The target is a DUF1376 domain-containing protein from Oxalobacteraceae.

Target sequence: MVATRKKKADIWMPLYVSDYLAATMHLSAEQHGAYLLLLMVAWKSEGRLPNDPVQLQAISRLNPVRWKANEAALKAFFFVTSEYWINNRLREELAKANRITEAKARSGRKGAAARWQIDGERMPN

Starting minibinder sequence: SELMEELKKLVKEVVEELKKKGRDEDAKNFVEAVEAYLKLIGGSYDGGLKFAIDNAKSQLKEVKQ

Folding the sequences together gives this model.
């Protein structure tokens, strides 16, 4: 059996409480629920959702009547193309998360390679 | 307001960069999204304007890549 490490996007999503509340003062509780579900799925999907009403309804858990009633309010939070609803803020956060992971891996290799500096170097790694 | 003027400047920059890359429909969709959000929050409330500004900054970074 081989276990693979899960990506951060499968475990947690950053939510900046003050920023979220400030940006969403106009939303109803139903809209908050739908929006958070859309955000969580987008977070797991490179910051983008399919521009497909059937899939968006399933993701947000809104039936067609409720989707129609709430679509405009939800759509306004995204950059929409013919193919996707995109959240570039989430894409930036994903890149940060991935960059931190890559920096840790690179630092491990680089630490071994940088041993030659005497004054600032910790010899017993 | 100062935040509204900053937003207008950023929106112009995003539109300009998208059009430079031949992404005219994306530029139209971006402006429409900003306008829709502003209508829904009821004007120039600072928390909403800061959200729109941050979104515009993110879009500008994406288009300049």
């Amino acid at each position: 059996m081989v276990a693979t490490r899960k990506k951060k996007a499968d475990i947690w999503m950053p939510l900046y409480v003050s920023d979220y509340l400030a940006a969403t003062m106009h939303l109803s509780a139903e809209q908050h629920g739908a929006y958070l579900l859309l955000l969580m799925v987008a977070w797991k999907s490179e910051g983008r959702l399919p521009n497909d009403p059937v899939q968006l309804q399933a993701i947000s858990r809104l039936n067609p009547v409720r989707w129609k009633a709430n679509e405009a309010a939800l759509k306004a939070f995204f950059f929409v193309t013919s193919e996707y609803w995109i959240n570039n803020r989430l894409r930036e956060e994903l890149a940060k998360a991935n960059r931190i992971t890559e920096a840790k891996a690179r630092s491990g290799r680089k630490g071994a390679a940088a041993r030659w500096q005497i004054d600032g170097e910790r010899m017993p790694n | 307001s100062e935040l509204m003027e900053e937003l207008k400047k950023l929106v112009k920059e995003v539109v300009e960069e998208l059009k430079k890359k031949g992404r005219d429909e994306d530029a139209k969709n971006f402006v429409e999204a900003v306008e829709a959000y502003l209508k829904l929050i009821g004007g120039s409330y600072d928390g909403g304007l800061k959200f729109a500004i941050d979104n515009a900054k993110s879009q500008l970074k994406e288009v300049k890549q």

All structures and binding effects described here are model predictions, and experiments might show something different.

The first trial combines Tyr37Ile, Gly47Lys and Lys61Leu in the binder. Tyr37, on helix 2, hydrogen-bonds to the backbone of target Ala23 and rests against target His26, Ala76 and Phe77. On helix 3, Gly47 grazes target Ala22 and Ala23, and Lys61 grazes target Glu92. The variant scores far below the starting design, and its placement on the target is uncertain. Losing the well-connected tyrosine is a plausible cause, although the three swaps cannot be separated.

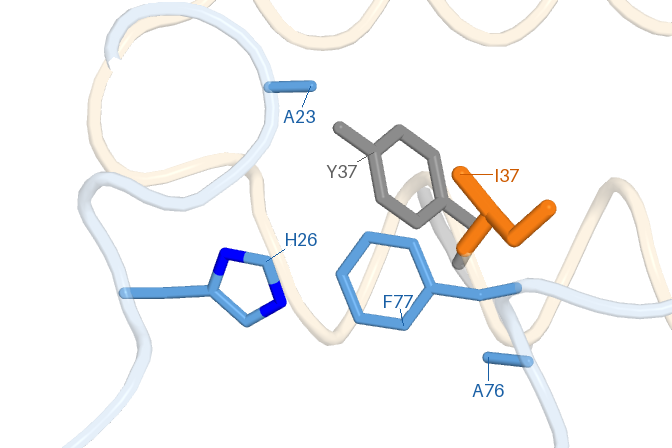
Tyr37Ile is overlaid on the earlier pose near target Ala23, His26, Ala76 and Phe77, with the old side chain gray, the new one orange and target residues blue. Throughout, dashed lines are the polar contacts of just the one model drawn; some don't hold up in repeat predictions, and the text doesn't count them.

The second trial makes the single swap Ala33Asn on helix 2, where alanine only brushes target Ala76 and Phe78. The swap is predicted to be beneficial, and the variant becomes the running best. Asn33 hydrogen-bonds to the backbone of target Lys75 and Phe78. Its amide probably helps by pairing with exposed main-chain groups, which a methyl group cannot do.

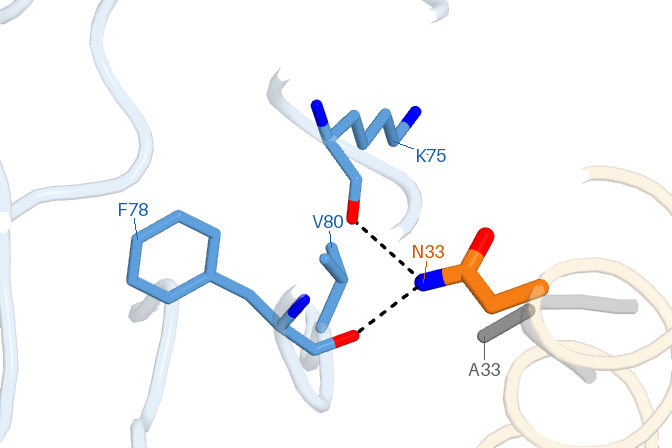
Ala33Asn is shown with target Lys75, Phe78 and Val80.

Tyr37Phe, Asp54Trp and Gln59Asn are then tried together. Tyr37 bonds to the target's Ala23 backbone, while on helix 3 Asp54 just reaches target Arg89, and Gln59 lies against target Phe79 and hydrogen-bonds to target Asn88. The set is predicted to be neutral and is not kept. Phe37 retains the ring contacts without the hydrogen bond, and Asn59 keeps both partners. Trp54 and binder Phe51, Asn55 and Ser58 engage target Arg89, while binder Asp26 leaves target Phe79. Gains and losses may cancel.

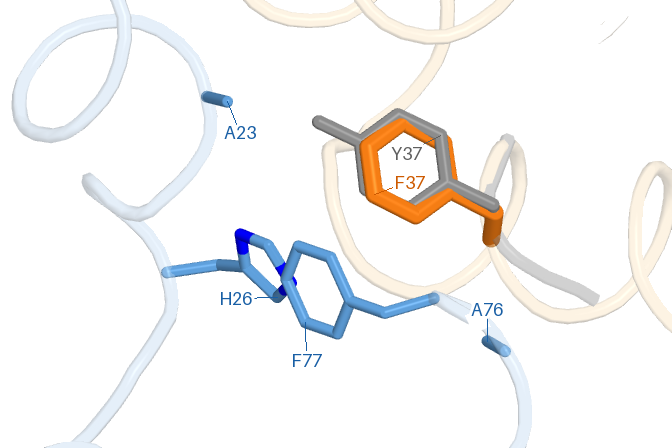
Tyr37Phe is shown with target Ala23, His26, Ala76 and Phe77.

Gly47Phe puts a ring on helix 3 where glycine makes only glancing contact with target Ala22 and Ala23. The modelled interface deteriorates. Phe47 does pack against target Ala22, but its bulk may hinder the close approach that glycine allows.

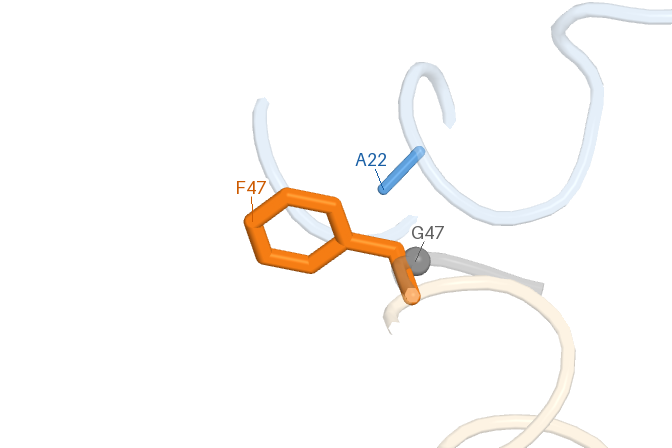
Gly47Phe is shown with target Ala22.

Gln59Thr shortens the helix 3 residue that contacts target Phe79 and hydrogen-bonds to target Asn88. This variant is predicted to bind more tightly, and Thr59 joins Asn33 in the running best. Threonine preserves both interactions, while binder Glu62 gains a salt bridge to target Arg91 and binder Asp26 loses contact with target Phe79. Since position 59 keeps the same partners, the benefit may come from a small adjustment in how the helix sits.

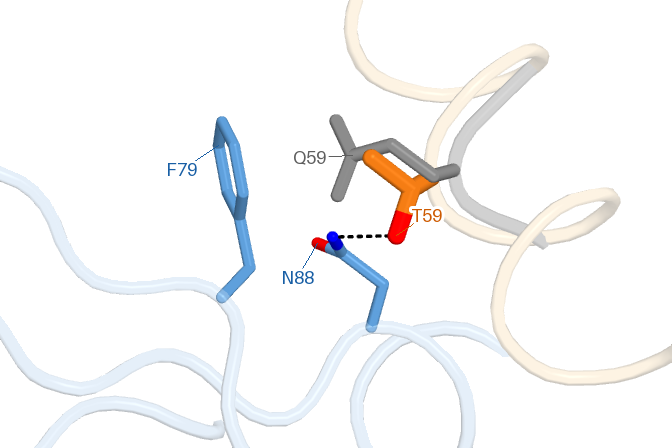
Gln59Thr is shown with target Phe79 and Asn88.

The sixth trial, Glu62Tyr, replaces the helix 3 glutamate that forms this salt bridge and also touches target Asn88. The swap is predicted to be tolerated, leaving the running best unchanged. Tyr62 lies against target Asn88, Arg91 and Glu92, so broader packing appears to make up for the lost charge pair.

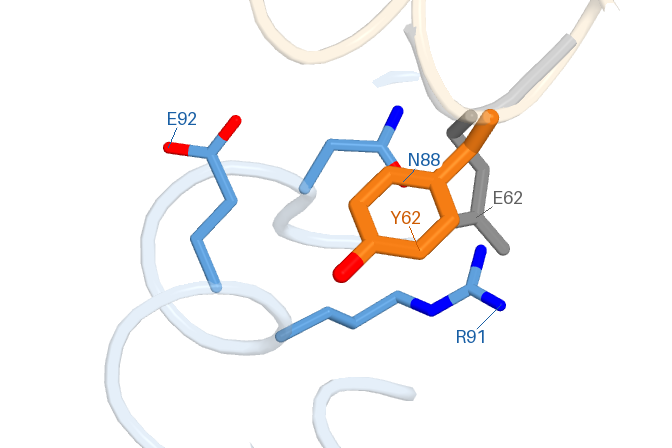
Glu62Tyr is shown with target Asn88, Arg91 and Glu92.

Asn29Ala, Asn33Leu and Tyr45Arg come next. Asn29, on helix 2, skims target Val80, and Asn33 bonds to the target backbone at Lys75 and Phe78. The loop residue Tyr45 bonds to the backbone of target Ala22 and packs against both that residue and target Met25. The combination is predicted to be severely damaging, and no reliable binding arrangement emerges. Leucine cannot make the amide's hydrogen bonds, and arginine is a poor mimic of tyrosine, so two anchors may be lost at once.

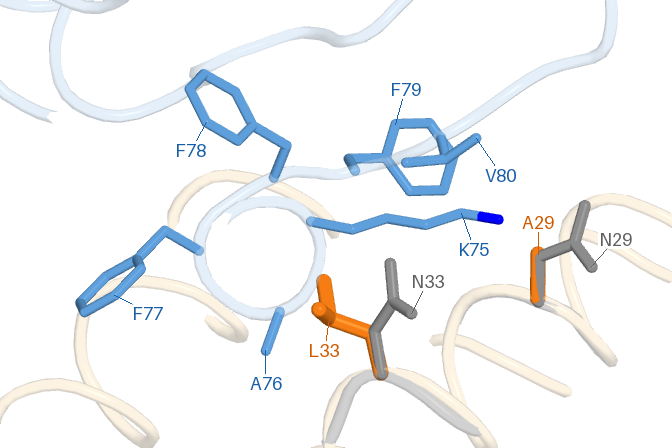
Asn33Leu and Asn29Ala are overlaid on the earlier pose beside target residues Lys75 to Val80.

The eighth trial joins Tyr37Met, Ile41Leu and Gly47Phe. Tyr37 contacts target Ala23, His26 and Phe77, its helix 2 neighbour Ile41 also leans on target His26, and Gly47 grazes target Ala22. The variant scores far below the running best and cannot be placed with confidence. Gly47Phe is already unfavorable alone, and reshaping the two side chains that meet target His26 probably adds to the harm.

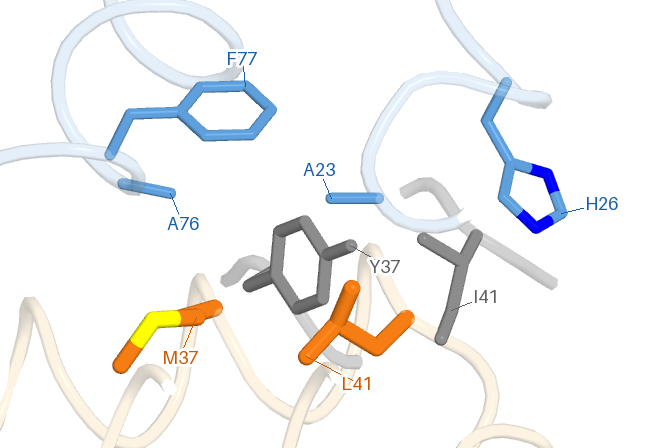
Tyr37Met and Ile41Leu are shown with target Ala23, His26, Ala76 and Phe77.

Asn29Thr alters a helix 2 residue in marginal contact with target Val80. It is predicted to be neutral and is not adopted. Thr29 packs against that valine, but binder Asn33 loses its bond to the backbone of target Lys75, which may offset the gain.

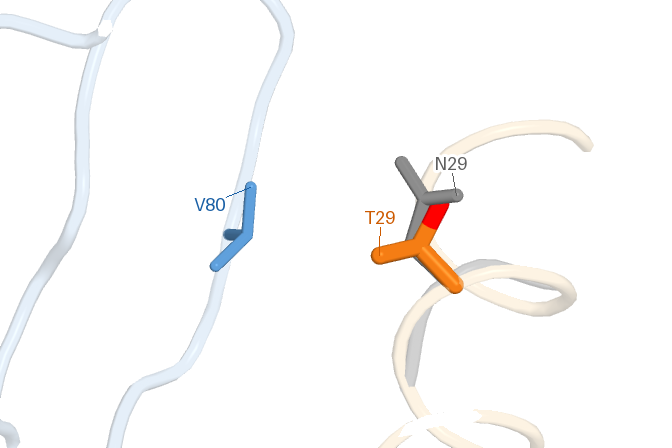
Asn29Thr is shown with target Val80.

Gly47Ile, Asn55Phe and Thr59His all enlarge residues on helix 3. Gly47 and Asn55 lightly touch target Ala22 and Phe77, respectively, while Thr59 engages target Phe79 and Asn88. The set is predicted to be strongly deleterious, with no well-defined complex. Crowding along this face is a reasonable explanation, though no individual swap can be blamed.

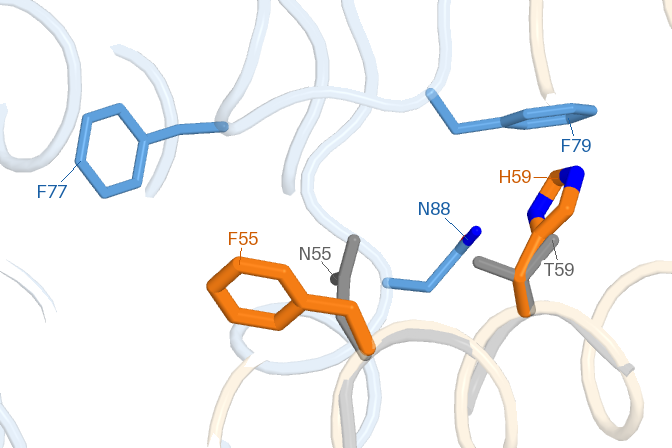
Thr59His and Asn55Phe are overlaid on the earlier pose near target Phe77, Phe79 and Asn88.

Asp26Ala removes a carboxylate near the start of helix 2, where the aspartate rests against target Thr81. The variant is predicted to bind far more weakly, and its position on the target becomes uncertain. That modest contact does not explain so large an effect. Aspartate often stabilizes the first turn of a helix, so its role may be partly structural.

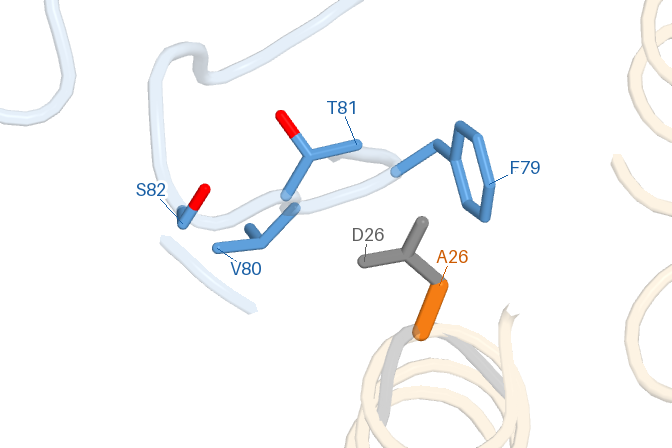
Asp26Ala is overlaid on the earlier pose near target Phe79, Val80, Thr81 and Ser82.

Glu5Ala changes a helix 1 residue with no persistent target contact. It scores about level with the running best and is not retained. Ala5 also stays clear of the target, which probably accounts for the tolerance, although binder Asn33 stops packing against target Lys75.

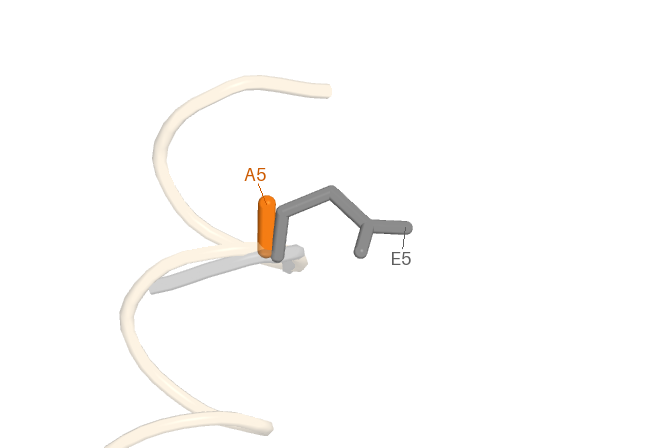
Glu5Ala is shown with no target residue close enough to draw.

Asp26Thr offers a small polar side chain in place of the aspartate that meets target Thr81. The modelled interface deteriorates sharply, leaving no dependable placement. Since neither alanine nor threonine substitutes, the position seems to need the charge or geometry of the carboxylate, beyond polarity alone.

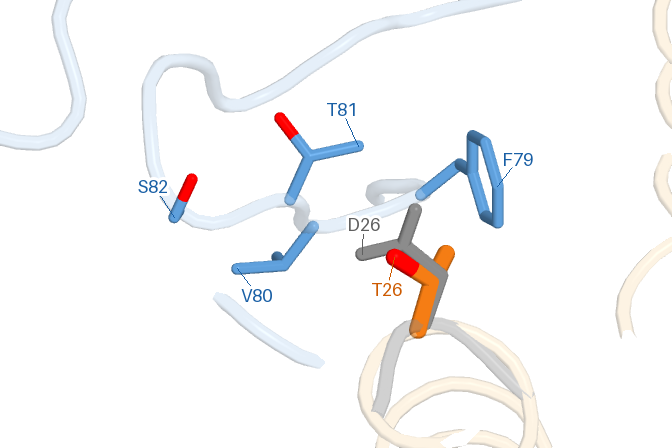
Asp26Thr is overlaid on the earlier pose near target Phe79, Val80, Thr81 and Ser82.

The fourteenth trial combines Arg23Gln, Asp26Trp and Ser58Arg. Binder Arg23, in a loop, brushes target Phe79 and Thr81, and Asp26 also meets that threonine. Ser58, on helix 3, sits against target Asn88 and Arg89 and hydrogen-bonds to target Glu92. The variant scores far below the running best, and its contacts cannot be assigned reliably. Given the single swaps at position 26, losing the aspartate could suffice, so little can be concluded about the other two.

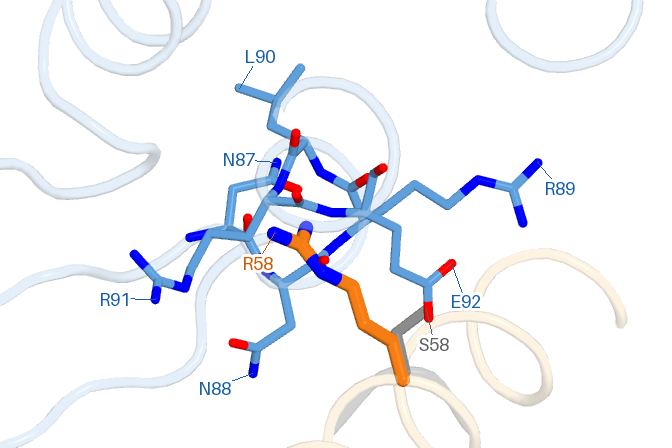
Ser58Arg is overlaid on the earlier pose beside target residues Asn87 to Glu92.

Thr59Ser takes a methyl group from the residue that touches target Phe79 and bonds to target Asn88. The swap is predicted to be tolerated, but threonine stays. Ser59 keeps the hydrogen bond and loses the packing, suggesting that the methyl contact contributes little.

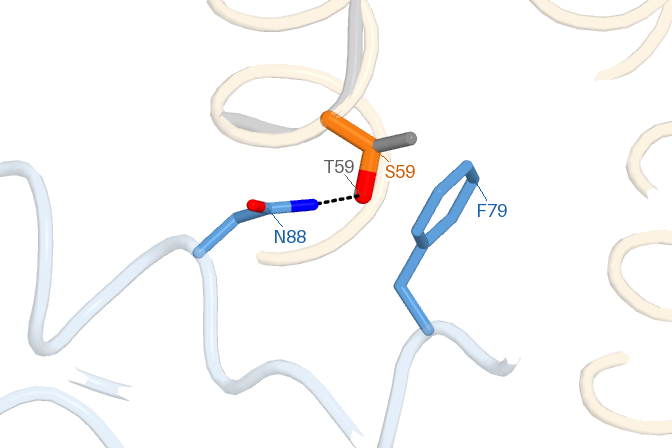
Thr59Ser is shown with target Phe79 and Asn88.

Arg23Trp places a large aromatic group in the binder loop that skirts target Phe79 and Thr81. It is predicted to be deleterious. Trp23 finds no lasting target contact, and binder Asn33 loses its packing against target Lys75. A flexible, charged side chain may suit this edge better than a ring with nothing to cover.

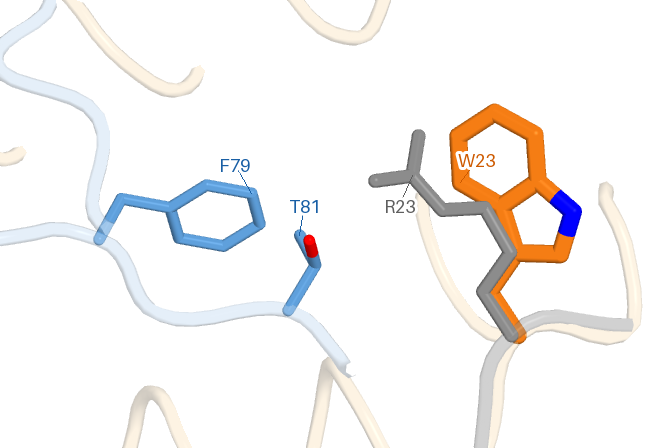
Arg23Trp is shown with target Phe79 and Thr81.

Lys57Arg exchanges basic residues at a helix 3 position that does not consistently reach the target. The swap is predicted to be neutral and is not kept. Arg57 likewise finds no partner on the target, and the conserved charge probably leaves its surroundings much as they were.

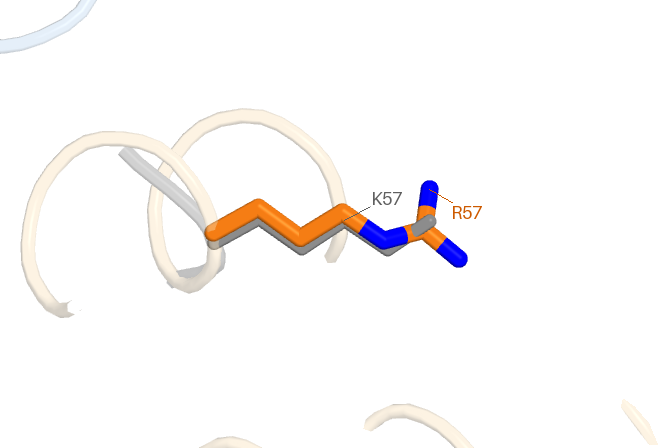
Lys57Arg is shown with no target residue close enough to draw.

Phe30His, Ala36Thr and Glu62Tyr are then made together. On helix 2, Phe30 lies against target Phe79 and Ala36 just reaches target Ala76, while Glu62 contacts target Asn88 and pairs with target Arg91. The combination is predicted to be advantageous, and all three swaps enter the running best. His30 keeps the Phe79 contact, Thr36 packs against target Ala72 and Ala76, and Tyr62 spreads over target Phe79, Ile86, Asn88 and Arg91. Binder Val63 now meets target Phe79 as well. Fuller enclosure of that ring and better filling beside the alanines may both help. Because Glu62Tyr alone is neutral, the gain appears to require at least one of its companions.

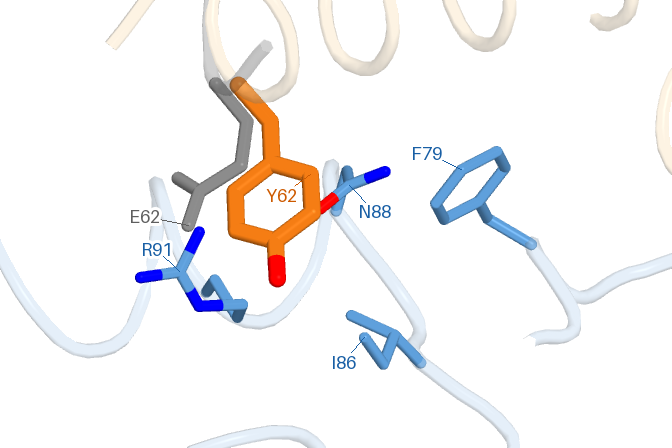
Glu62Tyr is shown with target Phe79, Ile86, Asn88 and Arg91.

The nineteenth trial introduces Asn29Ile, Ser58Lys and Thr59Ile. In the running best, Asn29 hydrogen-bonds to the backbone of target Val80, Ser58 to target Glu92 and Thr59 to target Asn88. The variant scores about the same and is not adopted. Ile29 and Ile59 give up their hydrogen bonds but pack against target Val80 and Phe79, respectively. Lys58 lies along target Asn88 and Arg89 and forms a salt bridge with target Glu92. Packing and charge pairing may compensate for the lost bonds.

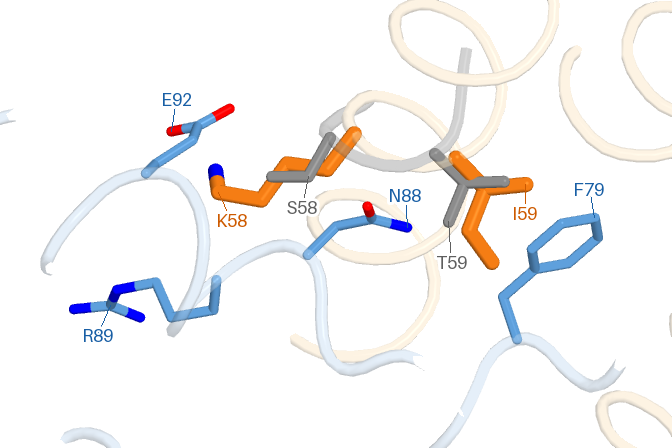
Ser58Lys and Thr59Ile are shown with target Phe79, Asn88, Arg89 and Glu92.

The best design overall carries Phe30His, Ala33Asn, Ala36Thr, Gln59Thr and Glu62Tyr. It scores far above the starting design, and its interface is modelled with confidence.

Final sequence: SELMEELKKLVKEVVEELKKKGRDEDAKNHVENVETYLKLIGGSYDGGLKFAIDNAKSTLKYVKQ

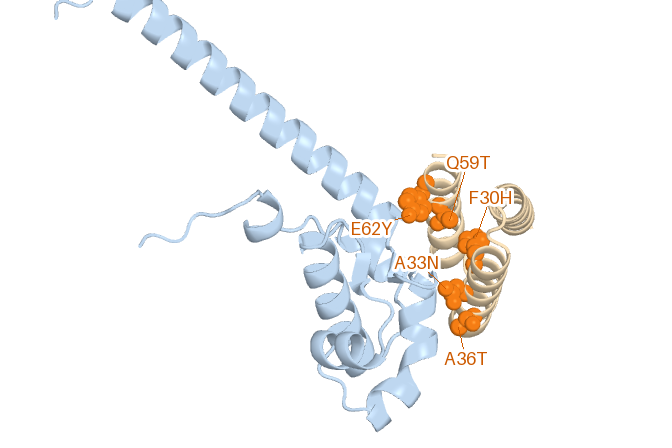
The final complex is shown with the target pale blue, the binder pale orange and the side chains that differ from the start as orange spheres.

The predictions favor a binder that hydrogen-bonds to this target's exposed backbone while covering the aromatic side chains nearby. On helix 2, the clearest preferences are aspartate at position 26, beside target Thr81, and asparagine at 33, bonded to the backbone of target Phe78. An aromatic ring at 37 also appears important against target His26 and Phe77, although that evidence comes from combined swaps. Binder Leu40, Ile41, Tyr45 and Phe51 extend this patch with hydrophobic and aromatic side chains, none tested alone. Target Phe79 is surrounded by binder Leu18, His30, Thr59, Tyr62 and Val63. Here a small hydroxyl-bearing residue at 59 is favored over glutamine, and His30, Thr36 and Tyr62 are favored as a group.

Binder positions 29 and 58 appear to accept some variation, while the swaps away from the interface, at 5 and 57, offer nothing. The predictions argue against replacing binder Asp26, adding bulk at Gly47 or putting tryptophan at position 23 and, less certainly, against removing the amide at 33 or the rings at 37 and 45.